# Shaping a minibinder against a thioredoxin-like protein

Our target was a predicted thiol-disulfide isomerase/thioredoxin from Pseudomonadota. Its site offered aromatic and aliphatic side chains, along with backbone groups available for hydrogen bonding.

Here is the target: MKKLIILVAMLNVSSINISAEEELLFNLKNNKILPANEAFKLETSLMQDTLKIKWIIEDEYYLYLNSIKVMANKEPIKHKILDSKVLDHEDIFFGKTKILKDKLVISIKNSPFKSLEVSYQGCSEQGFCYPIQKVTII

And here is the starting minibinder, 73 residues long: SELSEAELFFFAAQLLFKEFLRRRRRSGDDDDDDDEERLEARIRKMMRRMMKDPGNEEEMREMLRLLLRLLAQ

Computed backbone of the complex, before any changes:
């Protein structure tokens, strides 16, 4: 009796680990959290000497301000912020930081780039952060 | 309109990381086990690396499984 109870308890511990992973992923899959490309939509417009890049940030989502990077020909370049809504924020990943809500519009000087990529990282307000997104423009 | 497998594993790892930190903070005990302190530091380092460069789907799943094993202790 006691030996059988101990054996069953040991087997239950192993089953709990496998079941816990499956249950966790199933619950997340049923959560109403948007994929990154729907939470953070990118639009570009080209003017004569300026390329504008706009993020449309869905309600209940945000981007980290310091995560916005522009890579031209695989080298970082400077950009200008034309429009933004910036808030103070604190979390366990980055501590005190600034976030972007609703929108971000940046500009860069237009030139014949061989390649152009933007990087950004954001989260849902439910506390789930996405991997860094890297999007090829050119 | 669905989360990718990589996104799912990444979110799951974050939930477990938050639970790991919650259990450590709730404990008021003097934890003199140096191995547990080194493990916590390693997990925090892994989470920061994951936030900056998550790797592929398999690497994220391995992180998730590690966190599940640690919480089962």
């Amino acid at each position: 009796m006691k030996k059988l109870i101990i054996l069953v308890a040991m087997l239950n511990v192993s089953s709990i680990n496998i079941s816990a992973e499956e249950e966790l992923l199933f619950n997340l899959k049923n959560n109403k959290i948007l994929p990154a490309n729907e939470a953070f939509k990118l639009e570009t417009s080209l003017m004569q000497d300026t390329l504008k890049i706009k993020w449309i940030i869905e309600d209940e989502y945000y981007l980290y301000l310091n995560s916005i990077k522009v890579m031209a020909n695989k080298e970082p370049i400077k950009h200008k912020i034309l429009d933004s809504k910036v808030l103070d924020h604190e979390d366990i990943f980055f501590g005190k930081t600034k976030i972007l809500k609703d929108k971000l519009v940046i500009s860069i000087k237009n030139s014949p780039f061989k390649s152009l990529e933007v990087s950004y990282q954001g989260c849902s307000e439910q506390g789930f952060c996405y991997p860094i997104q890297k999007v090829t423009i050119i | 309109s669905e989360l990718s497998e990589a996104e799912l594993f990444f979110f799951a790892a974050q939930l477990l990381f938050k639970e790991f930190l919650r259990r450590r903070r709730r404990s008021g005990d003097d934890d003199d086990d140096d191995d547990e302190e080194r493990l916590e530091a390693r997990i925090r380092k892994m989470m920061r690396r994951m936030m900056k460069d998550p790797g592929n789907e398999e690497e994220m799943r391995e992180m998730l499984r590690l966190l599940l094993r640690l919480l089962a202790q």

Every structure and every effect on binding was computed, and none was measured.

At the outset, the binder's first helix lay against target L24, L28, I33 and the stretch from G127 to P131. Its second helix met target F93 and F94, and its third reached target E21. Each mutant was made from the best design so far, the reference, and compared with it.

## L to H at position 3, E to A at position 7, K to R at position 18

This mutant ranked lower. In the binder's opening loop, H3 gained a hydrogen bond to the backbone of target I33, while R18 kept the bond to target G127. Alanine lost glutamate's bond to target A36, a possible cost, although the pose also shifted.

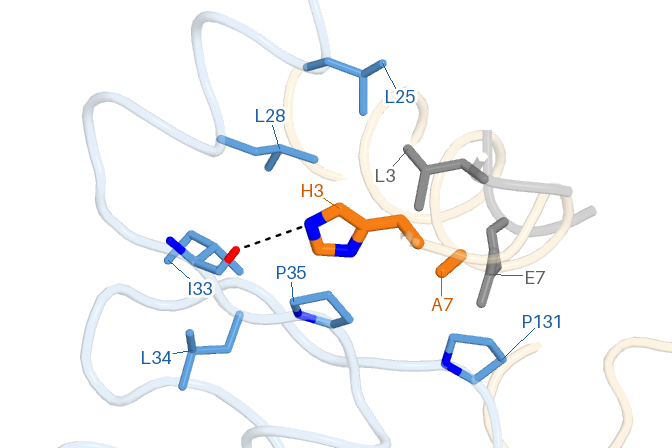
L to H at 3 and E to A at 7 near target I33, P35 and P131, with old side chains gray, new ones orange and target residues blue. In every panel, a dashed line is a polar contact in that particular model; a bond that most other predictions lack is treated as absent in the text.

## F to R at position 11, L to K at position 15, K to R at position 18

The modelled interface deteriorated sharply. On the first helix, F11 had nestled among target L28, I33, F128, C129 and Y130; arginine retained only I33 and F128. Bringing charge to this greasy patch, at both 11 and 15, was probably costly.

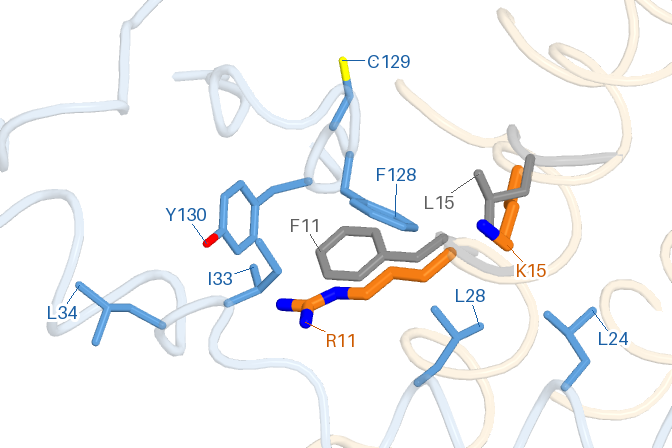
F to R at 11 and L to K at 15, among target L28, I33 and F128.

## E to L at position 2, F to L at position 10

The ranking hardly moved. Position 2 only grazed target P35 either way. Binder L10 kept target P131 but let go of C129 and Y130, suggesting that the ring was dispensable.

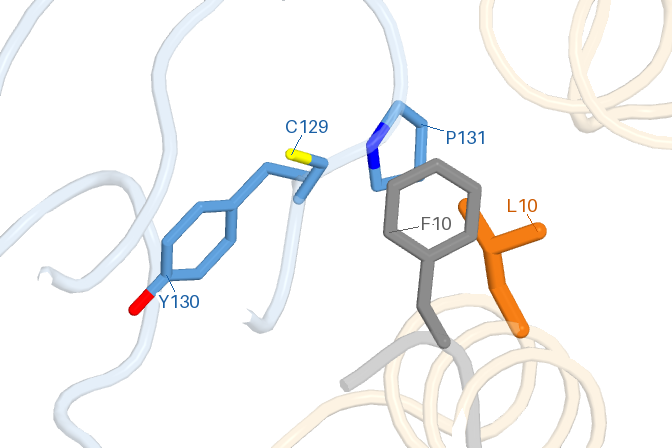
F to L at 10, beside target C129, Y130 and P131.

## F to M at position 10, F to D at position 11

This pair ranked far worse, and the binder could not be reliably placed. I suspect the aspartate, since burying a carboxylate is expensive, but neither substitution was tested alone.

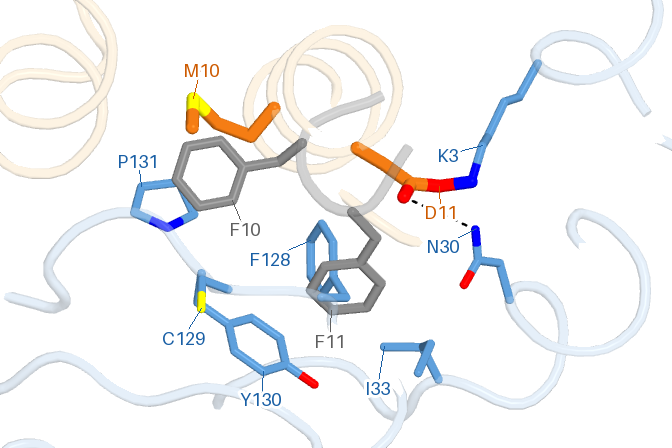
F to M at 10 and F to D at 11, near target F128 and Y130.

## L to H at position 3, F to L at position 10

This mutant outperformed the start in silico and became the reference, carrying both substitutions forward. Where leucine had only brushed the target, H3 rested against I33, L34 and P35 and hydrogen-bonded to the I33 backbone. In the shifted pose, binder L10 held target P131, and binder S1 reached target N37 and E38. Since L10 had appeared in a neutral mutant, a better anchored opening loop seemed the likelier explanation.

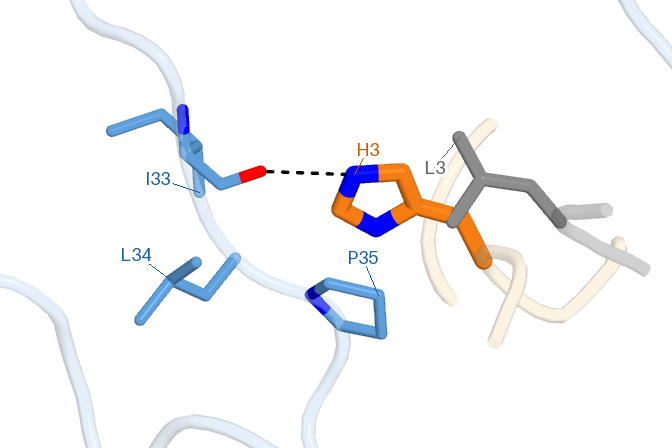
L to H at 3, against target I33, L34 and P35.

## R to K at position 48, P to G at position 54

The result ranked below the new reference. On the second helix, lysine preserved arginine's contacts with target F93 and F94. In the following loop, glycine gave up proline's contact with target P131, and may also have loosened the chain.

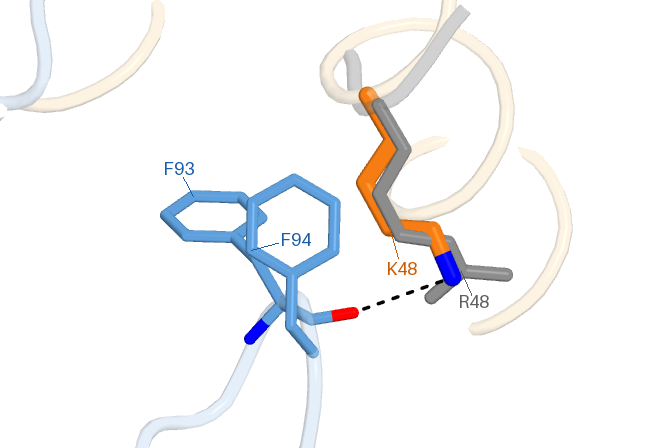
R to K at 48, beside target F93 and F94.

## L to V at position 16, R to L at position 44

These ranked about level with the reference. Binder V16 found target L11, while L44 stayed against target I92 and F93 without arginine's hydrogen bond to the I92 backbone. That bond was apparently expendable or compensated.

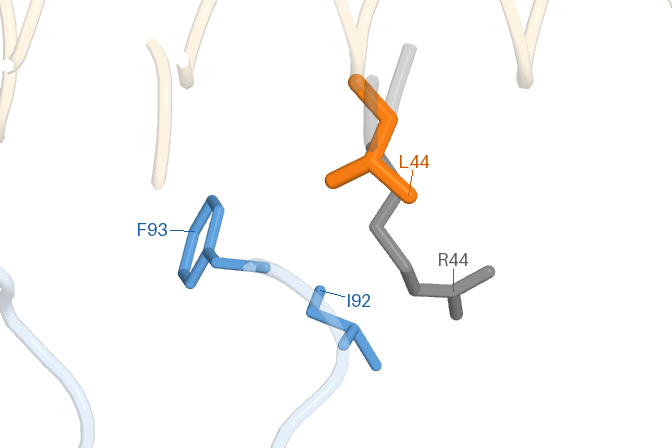
R to L at 44, beside target I92 and F93.

## E to L at position 2, L to K at position 15, M to L at position 60

This mutant underperformed in silico. Positions 2 and 60 had little or no target contact. Binder K15 still met target L24 and F128, neighbours that probably suited leucine better, and in the altered pose binder E7 lost its bond to target A36.

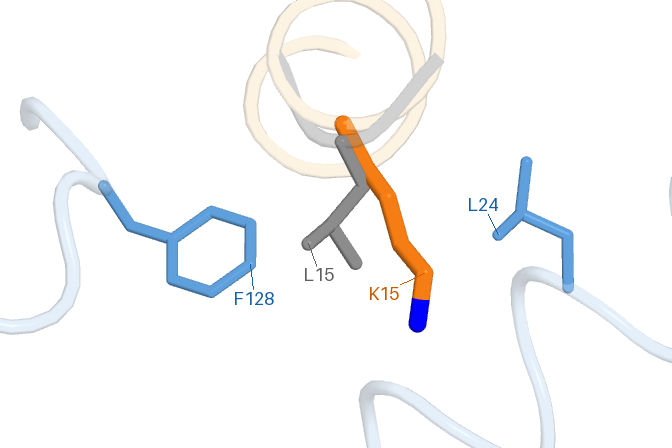
L to K at 15, near target L24 and F128.

## L to Y at position 10, R to V at position 23, L to F at position 64

The ranking fell steeply. Yet binder Y10 added target C129 and Y130, F64 reached target L11, and position 23 stayed off the interface. Although binder R44 slipped off target F93, the contacts did not explain so large a drop.

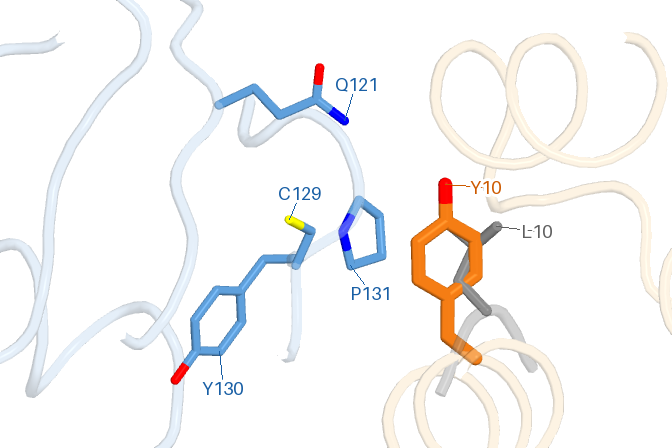
L to Y at 10, beside target C129, Y130 and P131.

## F to Y at position 17, R to E at position 48

Here the modelled interface deteriorated. Either ring at 17 touched target I92, but E48 lost the bond to the target F93 backbone and most of the packing. Glutamate cannot donate a hydrogen bond as arginine does, which may have mattered.

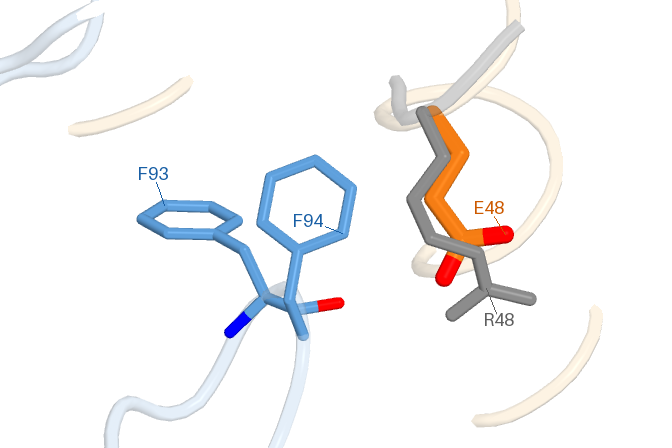
R to E at 48, near target F93 and F94.

## F to L at position 11, M to E at position 51

This combination ranked much lower, with no dependable pose. Binder F11 had contacted target I33, F128 and Y130, and M51 target F93, F94 and C129. Shrinking one and charging the other plausibly disturbed both hydrophobic patches.

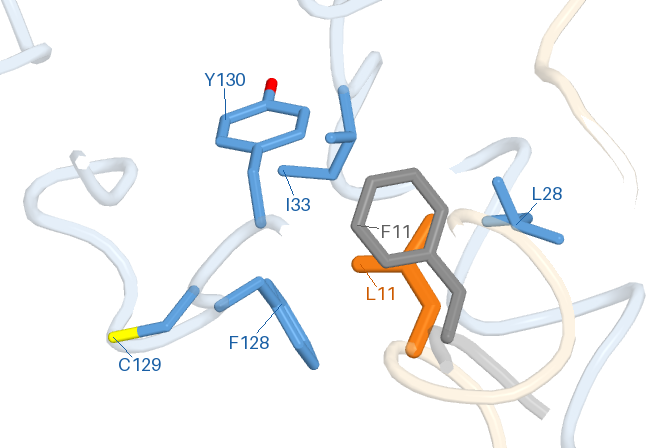
F to L at 11, among target I33, F128 and Y130.

## Q to R at position 14, L to H at position 16, A to R at position 72

The mutant underperformed badly in silico, and its placement was uncertain. Of the replaced residues, only Q14 had steadily engaged the target, lying against F93 and F128 and bonding to the C129 backbone. Arginine may not have fitted there.

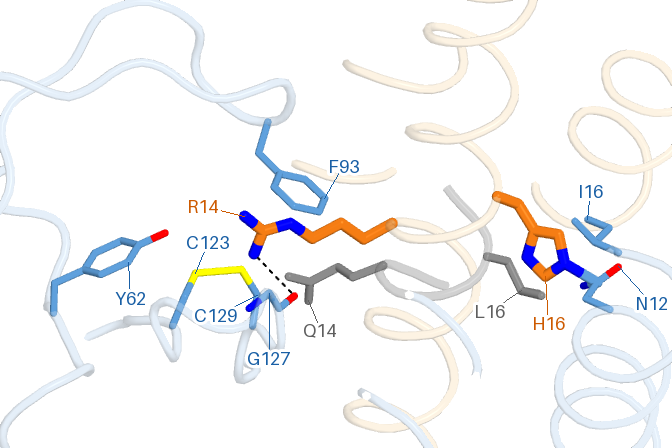
Q to R at 14 and L to H at 16, with target F93, G127 and C129.

## H to N at position 3, E to A at position 7

These ranked far worse. The hydrogen bonds to the target backbone at I33 and A36 both vanished, and binder S1 left target N37 and E38. The binder's amino terminus seemed to have come unmoored.

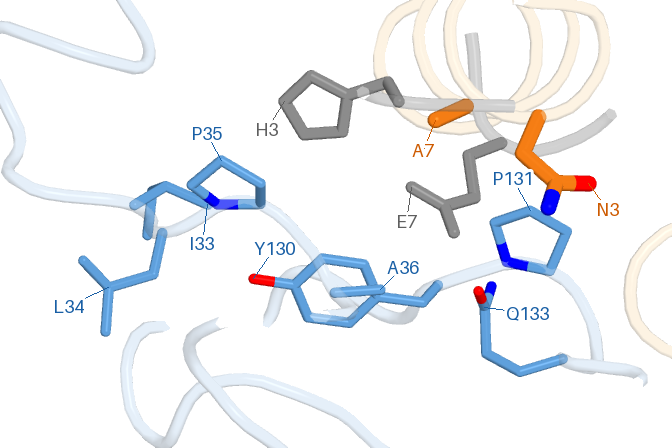
H to N at 3 and E to A at 7, near target I33, A36 and P131.

## K to I at position 18, R to Q at position 48, L to N at position 68

This mutant ranked lower. On the third helix, N68 gained a bond to the backbone of target M10. However, binder I18 lost target G127, and Q48 kept its bond to target F93 but packed only against F94, losses that perhaps outweighed the gain.

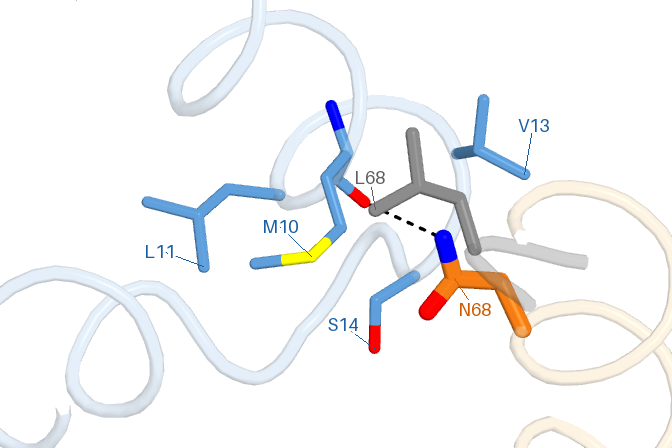
L to N at 68, beside target M10, V13 and S14.

## S to G at position 1, L to T at position 15, M to I at position 47

The modelled interface held roughly steady. Glycine lost serine's bond to target N37 but kept the backbone bond to E38, and isoleucine still met target F93. Threonine merely skimmed target F128, so leucine's fuller packing at 15 appeared optional.

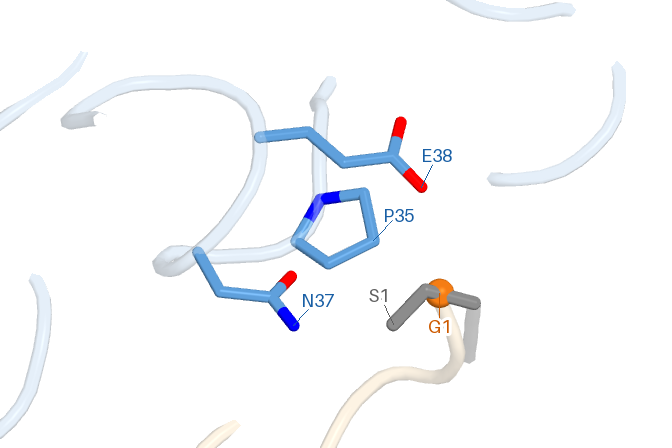
S to G at 1, near target N37 and E38.

## F to Y at position 9, R to K at position 48, M to L at position 50

This mutant ranked higher, and all three substitutions passed into the reference. Like their predecessors, Y9 touched target L7, K48 engaged target F93 and F94, and L50 made no lasting target contact. The contacts left the gain unexplained. K48 had also appeared in a lower-ranked mutant, hinting at position 9 or 50 without isolating either.

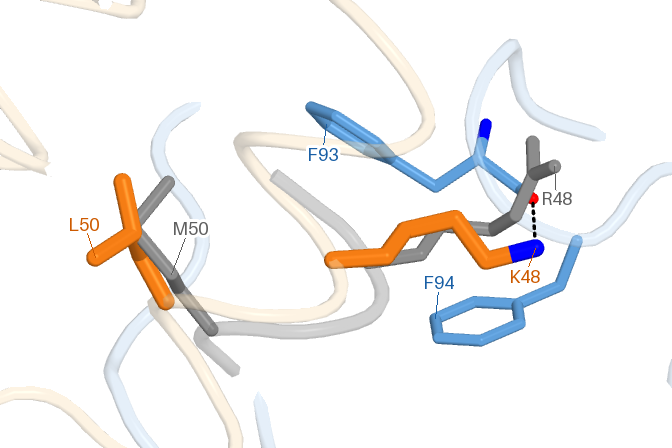
R to K at 48 and M to L at 50, with target F93 and F94.

## K to R at position 52, G to P at position 55

The pair ranked worse. Position 52 traded target I132 for F94, and the pose moved. Proline, like glycine, stayed clear of the target, but may have constrained the binder's loop unfavorably.

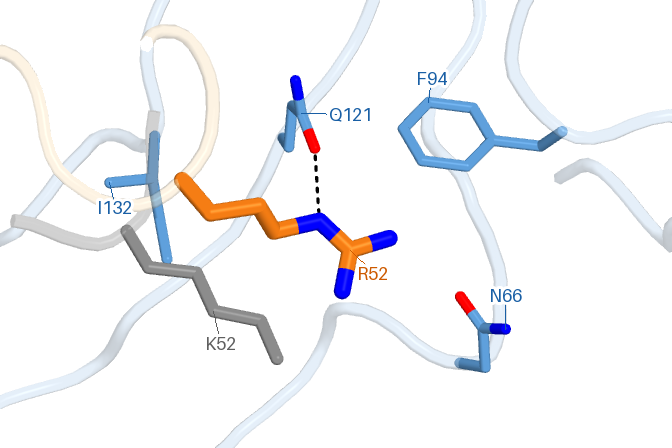
K to R at 52, near target F94 and I132.

## F to R at position 11, G to P at position 55

The modelled interface deteriorated severely. Binder R11 touched target L28, I33 and F128 but lost Y130, and binder S1 came away from the target. This again suggested a poor site for charge, though proline may have contributed.

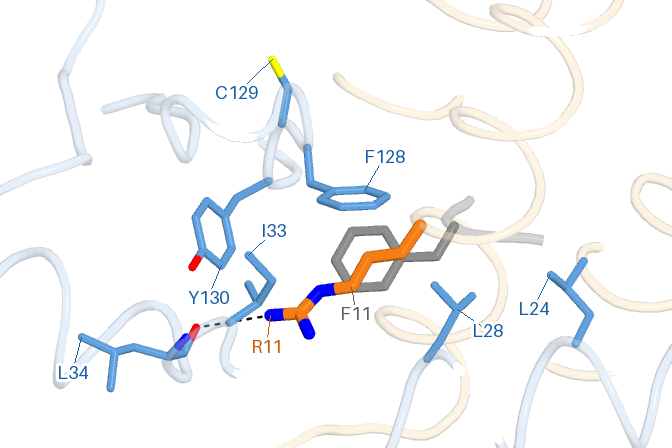
F to R at 11, among target I33, F128 and Y130.

## E to I at position 7, M to Y at position 51

The ranking was essentially unchanged, so the reference stayed. Isoleucine lost the bond to target A36, while tyrosine left target F93 and spread across F94, C129, Y130 and P131. The broader packing may have offset the losses.

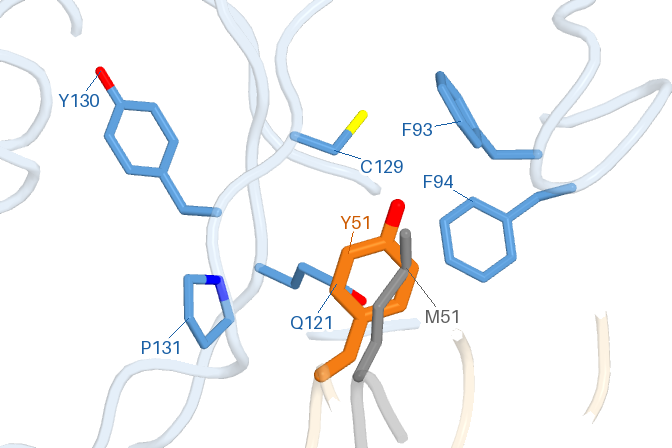
M to Y at 51, among target F94, C129, Y130 and P131.

## What the predictions favored

The best design carried L to H at position 3, F to Y at position 9, F to L at position 10, R to K at position 48 and M to L at position 50. It ranked above the start, with a confidently predicted interface.

Here is its sequence: SEHSEAELYLFAAQLLFKEFLRRRRRSGDDDDDDDEERLEARIRKMMKRLMKDPGNEEEMREMLRLLLRLLAQ

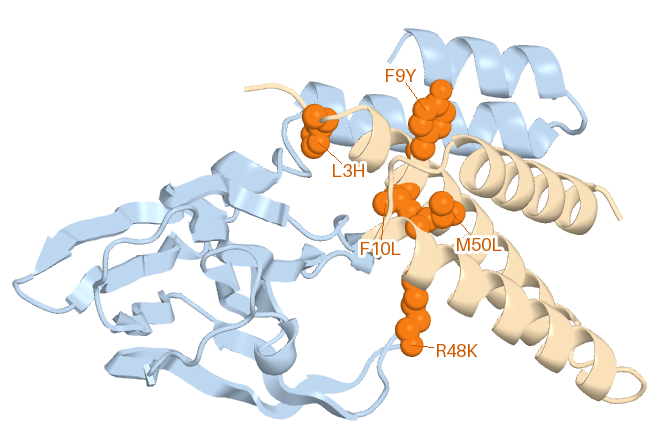
The final complex, with the target pale blue, the binder pale orange and side chains that differ from the start as orange spheres.

So what did this target want? The predictions favored a hydrophobic centre: phenylalanine at 11 against target I33, F128 and Y130, and a large uncharged residue at 51 near target C129. Leucine sufficed at 10.

Around that centre, they favored side chains that hydrogen-bonded to the target's backbone: binder H3 to target I33, E7 to A36, Q14 to C129, K18 to Q126 or G127, and lysine or arginine at 48 to F93. Positions 1, 44 and 47 tolerated the changes tried, and E7 was replaceable in one combination.

Because substitutions always came together, these preferences remained inferences. With that caution, the predictions argued against charge at 11, lysine at 15, glutamate at 48 or 51, arginine at 14, and removing the hydrogen bonds at 3 and 7 together.